Interviewer: The target is a putative DNA-binding protein of the MmcQ/YjbR family, from Actinomadura. Its sequence is: MKPETVAQHCLSLPDGTEDFPFGPQPAVYKTGGKIFALLAEDADPPRVSLKLPPDEVEALKAQYPATVLPGYHLNKRHWVTVLLEGDLDDEEILTLIDASHETVIQAIPKTRRPPSAR

The starting design is a 90-residue minibinder: SEAAKAYREDLKVTIREDLATAQALLEEYRRTGDPEALLDAQIVAAVAADDHGQLVDAAKEKSDREFIERMRPKIEKLRREIREAVRAAQ

In silico complex, binder last:
Amino acid sequence: MKPETVAQHCLSLPDGTEDFPFGPQPAVYKTGGKIFALLAEDADPPRVSLKLPPDEVEALKAQYPATVLPGYHLNKRHWVTVLLEGDLDDEEILTLIDASHETVIQAIPKTRRPPSAR
Amino acid sequence: SEAAKAYREDLKVTIREDLATAQALLEEYRRTGDPEALLDAQIVAAVAADDHGQLVDAAKEKSDREFIERMRPKIEKLRREIREAVRAAQ
């Protein structure tokens, strides 16, 4: 999967924004001011770190151990790193990005959620 | 509710863990000069600050607000130290 496709998808989600606070990489994607994805396009292979419910984190790592890795230095209960070249297809990766965005949105108080979220 | 309280308590654990990780990465950078350790310290500290903000949004009890205020200067101090290290490396 191309890193550009990940970036476009993150930006297509409700109130998705992109920033580069640390230099050229990683790209940081937020919704409602909260981080839901970190894209390391210059890594080999390119990869995206996503915030997901702990049960889903454990299930994904167990099911796809060569493609879904523990969050690199990030909290391993809440973060995975997904290689964009591996045994997940594009639609599966996009679904995980959606799940990460939803996870972060559900943590935001209703009065601060993006109006288009759900 | 019980789920909402569990969420806030998990955030507190997560903030402490992320702050400790970012501090350790900054110390590794100071010892080794490895630019990747400094980049990773920046990332993890930013995630800790993000989690702190999520707790601010979710806070309901006095103990939540006490945690928030206790951790705020620690996160701010670490991020300042990281910025100083980044500037010195440029």

What is the site like?

Designer: It spans strands and loops, mixing nonpolar residues such as Phe22 and Leu74 with the positively charged Lys34, Lys51, Arg77 and Arg112. The binder meets it with helices 1 and 2. Every structure and effect on binding here is a computational prediction, not a measurement.

Interviewer: In the first round, how does a version with D10E and I43F compare in affinity?

Designer: Its predicted affinity is lower. In binder helix 1, Asp10 forms a salt bridge with target Arg77 and a hydrogen bond to His78, whereas the longer glutamate finds no lasting partner. In helix 2, Phe43 keeps isoleucine's contact with target Pro26 but trades Phe22 for Leu38 and Ser49. The binder also shifts, and its Thr14 and Glu17 lose polar bonds. Neither mutation can be blamed alone.

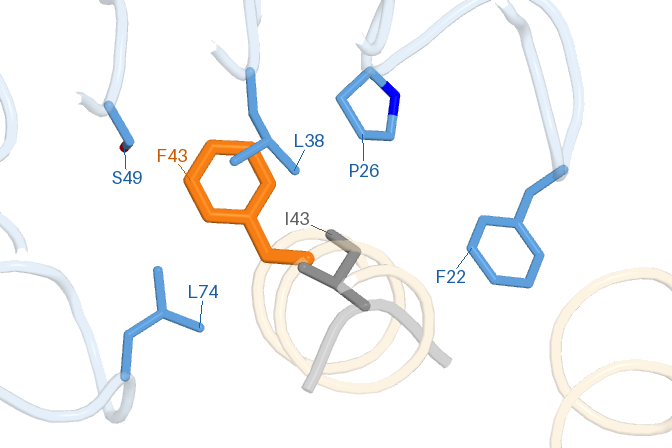
I43F near target Phe22, Pro26 and Leu38, with the old side chain gray, the new one orange and target residues blue. The close-ups each come from a single predicted structure, whose polar contacts are dashed; only those that persist from model to model count as bonds in the text.

Interviewer: With I43L and A46L, does the binder become less sticky?

Designer: No, it is predicted to be about equally sticky, so the starting design stays. Both helix 2 positions still touch target Phe22. Leu43 exchanges target Pro26 for Leu38, and Leu46 adds target Ile35, while binder Leu39 leaves Phe22. This greasy patch seems to tolerate some rearrangement.

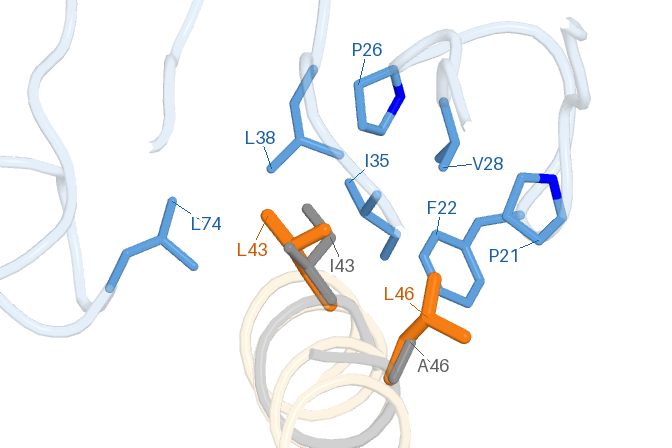
I43L and A46L among target Phe22, Pro26, Ile35 and Leu38.

Interviewer: Is Q54N an improvement on the running best?

Designer: Yes, a large predicted improvement, and it is carried forward. Gln54, in helix 2, lies against target Lys34 and hydrogen-bonds to Lys51. Asparagine, one carbon shorter, hydrogen-bonds to Lys34 instead. The shorter reach may position the amide better, even though binder Ala46 and Asp50 lose some packing.

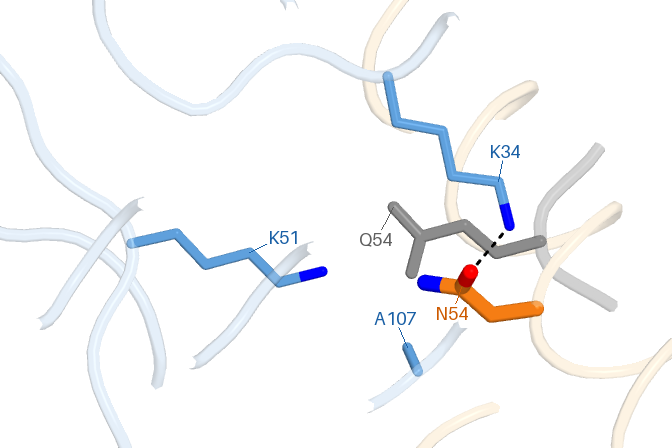
Q54N beside target Lys34 and Lys51.

Interviewer: Does Y29H make the binder stickier?

Designer: No, it is modelled as about equally sticky and is not kept. Neither side chain at this helix 1 position steadily touches the target.

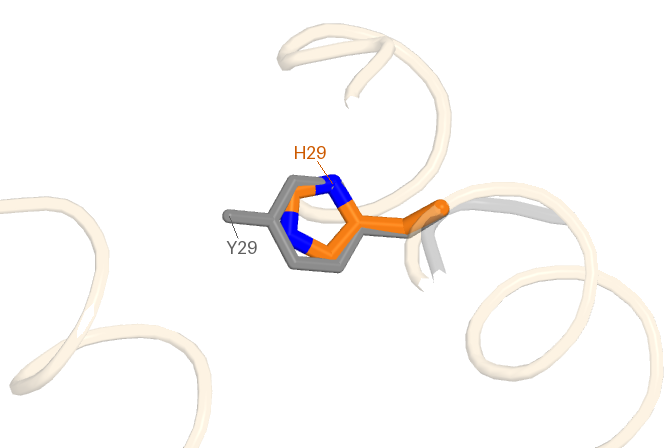
Y29H, with no target residue close enough to draw.

Interviewer: How does E17L look for binding?

Designer: Poor; predicted binding deteriorates sharply. Glu17, in helix 1, hydrogen-bonds to target Asn75 and pairs with Arg77. Leucine can do neither and merely grazes the arginine. Binder Thr14 also loses its hydrogen bonds, and new ones from binder Asp18 to target Asn75 apparently cannot compensate.

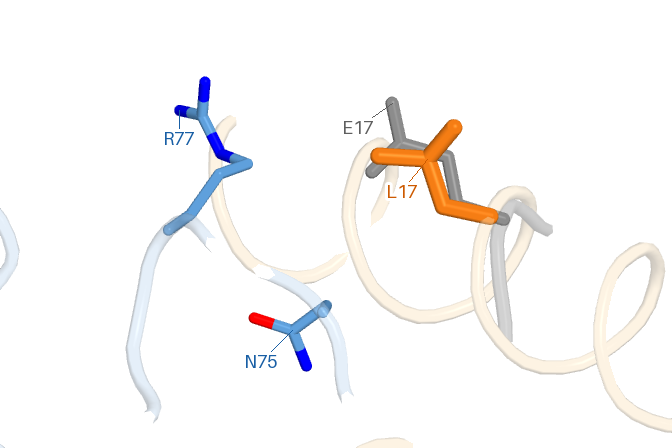
E17L beside target Asn75 and Arg77.

Interviewer: Is a variant with T14V and D18E worth synthesizing for tighter binding?

Designer: No, it is expected to bind worse. In helix 1, valine stays against the target loop but lacks the hydroxyl with which Thr14 bonds to target Arg77 and His78. Glu18 hydrogen-bonds to target Asn75, which Asp18 only brushes, yet binder Glu17 loses its links to Asn75 and Arg77. Disturbing this polar network is the likely cost, though either mutation could contribute.

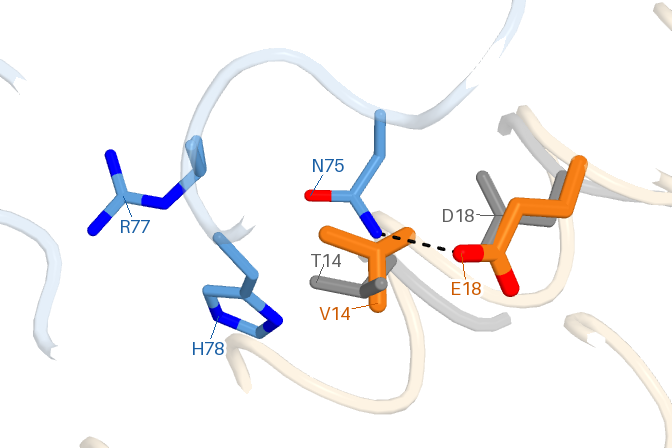
T14V and D18E near target Asn75, Arg77 and His78.

Interviewer: Imagine the running best with Q42V and D57M. How does its affinity compare?

Designer: The computed affinity is lower. In helix 2, Val42 retains glutamine's contact with target Phe22 and adds Pro26. Met57 rests against target Lys34 and Arg112 but cannot form Asp57's salt bridges with them. Binder Glu17 also loses its bridge to target Arg77, so lost charge pairing may outweigh the added packing.

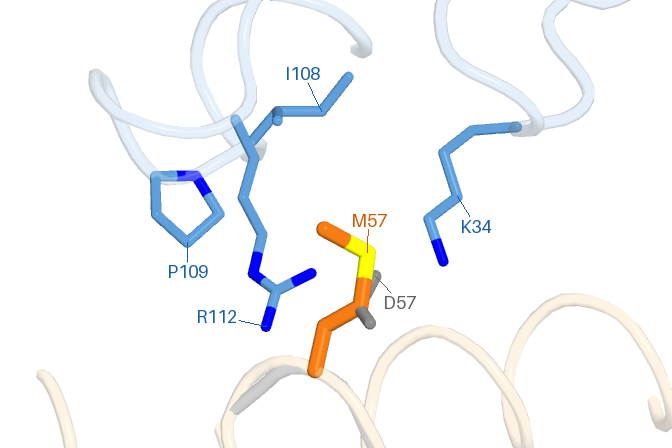
D57M near target Lys34, Pro109 and Arg112, with the old binder laid onto the new pose.

Interviewer: Does D50A leave the binder less sticky?

Designer: No, about equally sticky in the prediction, and the running best stands. Asp50, in helix 2, leans on target Lys34 and hydrogen-bonds to the backbone of Ile35, while alanine just skims Lys34. That bond may be worth little, or gains elsewhere, such as binder Ile43 reaching target Leu38, may offset it.

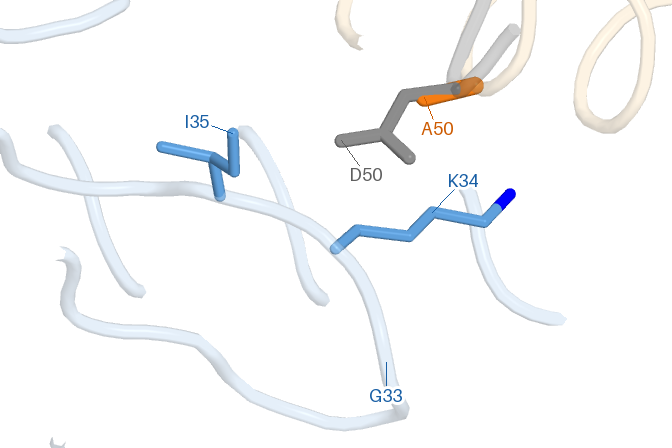
D50A beside target Gly33, Lys34 and Ile35.

Interviewer: Do D18E and Q42R together improve on the running best?

Designer: No, they are a predicted step backward. Binder Glu18, like the aspartate, hardly reaches target Asn75. Binder Arg42 keeps contact with target Phe22 and adds hydrogen bonds to the backbone of Pro21 and Phe22, while binder Thr14 swaps its bond to target His78 for one to Asn75. These contacts do not clearly explain the decline.

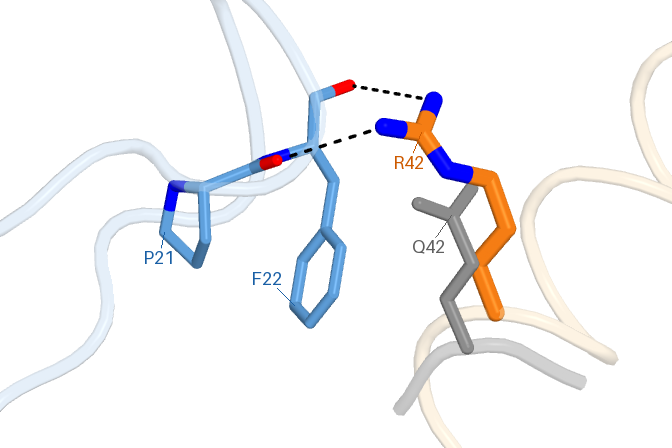
Q42R beside target Pro21 and Phe22.

Interviewer: Is the binder stickier with P35A?

Designer: No, predicted stickiness is about the same, so proline stays. Neither residue at this helix 2 position has a steady target partner.

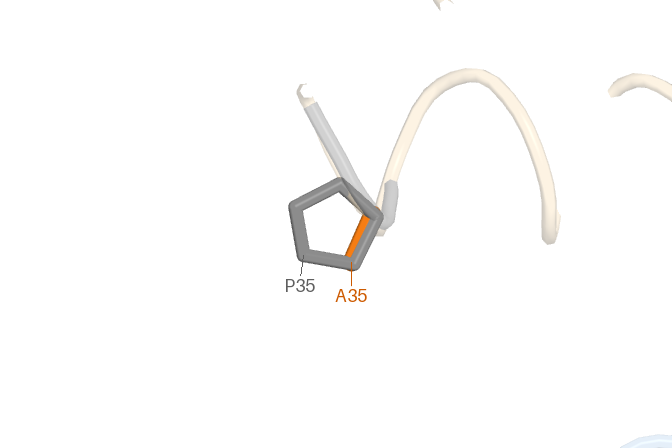
P35A, with no target residue near enough to show.

Interviewer: How does E17L with D40E look?

Designer: Poor; modelled binding falls steeply. In helix 2, Glu40 keeps aspartate's contact with target His73 and adds Tyr72. But Leu17 gives up the bonds to target Asn75 and Arg77, and binder Thr14 again loses its hydrogen bonds. E17L alone does similar damage, so it probably accounts for this round.

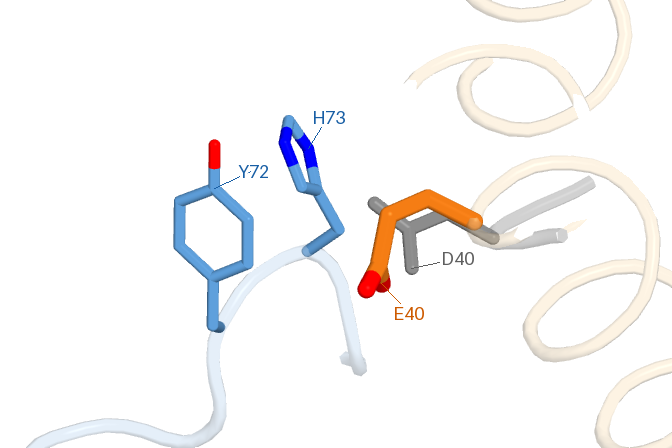
D40E beside target Tyr72 and His73.

Interviewer: Is D57L worth making if I want tighter binding?

Designer: No, it is predicted to bind worse. Leucine touches target Pro109 and Arg112 but forfeits the salt bridges to Lys34 and Arg112. Along with the methionine round, this suggests that this corner prefers a negative charge to nonpolar bulk.

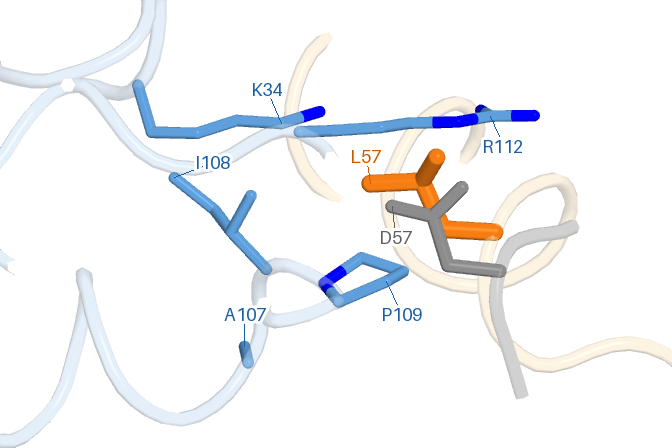
D57L near target Lys34, Pro109 and Arg112.

Interviewer: Suppose the only difference from the running best is D40G. What happens to affinity?

Designer: Predicted affinity is higher, and this becomes the running best. Asp40 sits against target His73, whereas glycine scarcely meets it. Binder Glu36 now hydrogen-bonds to target Tyr72, and binder Ile43 reaches target Leu38. Removing the side chain may let neighbouring parts of helix 2 settle against the target.

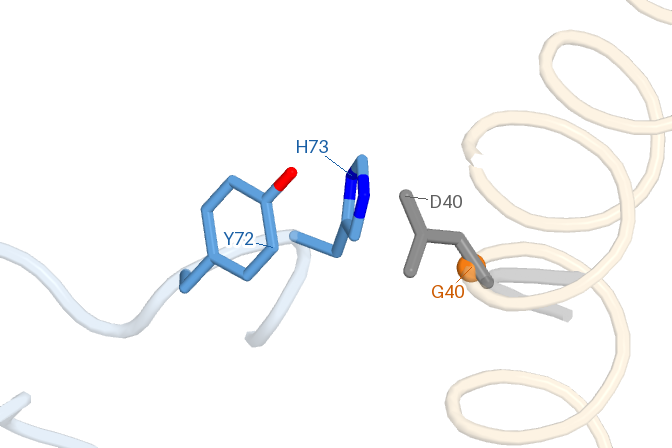
D40G beside target Tyr72 and His73.

Interviewer: With D10M, does the binder become less sticky?

Designer: Yes, far less sticky by prediction. Methionine lies against target Pro54, Arg77 and His78 without Asp10's salt bridge or hydrogen bond. Binder Thr14 and Glu36 lose their hydrogen bonds too. Since glutamate also fails to hold this spot in its paired round, both charge and length may matter.

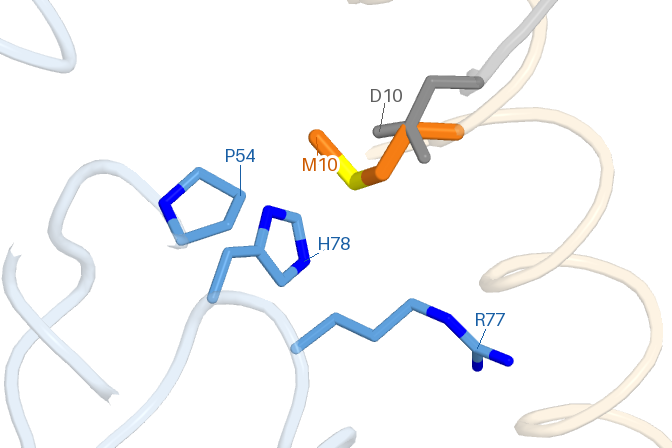
D10M near target Pro54, Arg77 and His78.

Interviewer: Is A48M with A49G an improvement?

Designer: Yes, a predicted improvement, and both mutations are kept. Neither helix 2 position makes steady target contact before or after, so the contacts do not explain the gain. An effect on the binder's own packing is possible, but neither mutation can be credited separately.

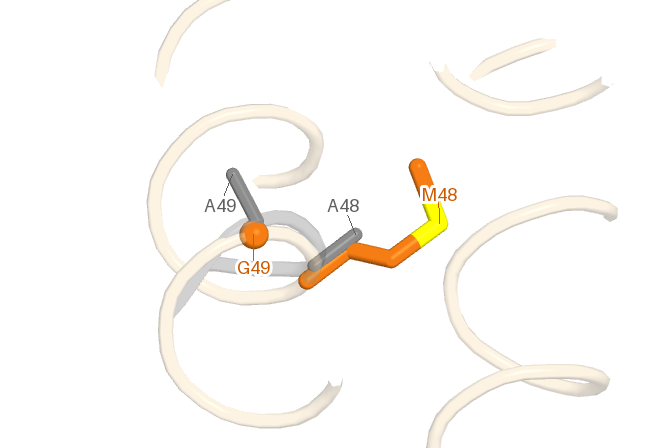
A48M and A49G, with no target residue close enough to draw.

Interviewer: Does A46S make the binder stickier?

Designer: No, it is computed to be about equally sticky and is left out. Alanine and serine both make only glancing contact with target Phe22 and Ile35, and the hydroxyl gains no bond to the target.

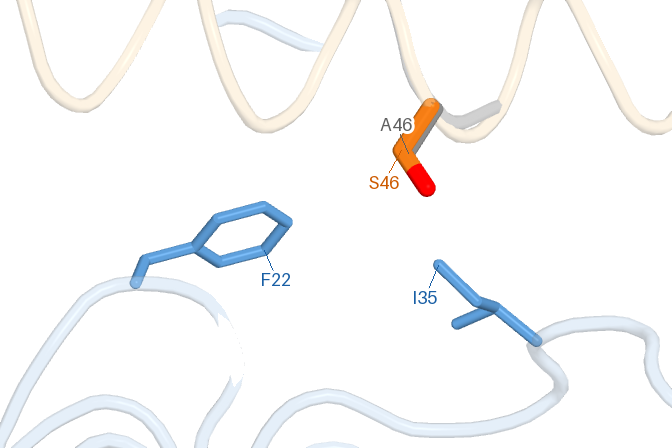
A46S beside target Phe22 and Ile35.

Interviewer: Which design is best overall?

Designer: The one carrying D40G, A48M, A49G and Q54N. It is predicted to bind far better than the start, with a confidently modelled interface. Its sequence is: SEAAKAYREDLKVTIREDLATAQALLEEYRRTGDPEALLGAQIVAAVMGDDHGNLVDAAKEKSDREFIERMRPKIEKLRREIREAVRAAQ

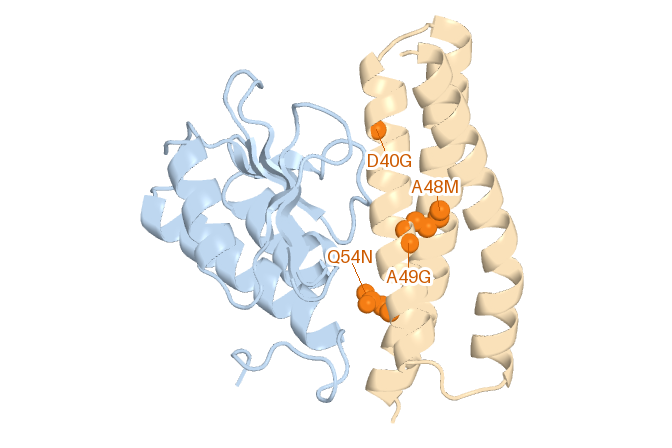
The final complex, with the target pale blue, the binder pale orange and side chains that differ from the start as orange spheres.

Interviewer: What does this target want from a binder?

Designer: The predictions favor a nonpolar centre flanked by well-placed polar groups. On helix 1, that means acidic Asp10 and Glu17 and the hydroxyl of Thr14, facing target Asn75, Arg77 and His78. In the centre, binder Leu39, Gln42 and Ile43 cover target Phe22, binder Leu25 and Val44 meet target His73, and binder Val47 meets target Leu74 and Trp79. Further along helix 2, they favor Asp51 for target Lys51, the short amide of Asn54 for target Lys34, and acidic Asp57 for target Arg112.

They also favor glycine at binder position 40 and, for unclear reasons, Met48 with Gly49. What they most consistently disfavor is a nonpolar replacement for the acids at binder positions 10, 17 and 57, even when it still touches the target.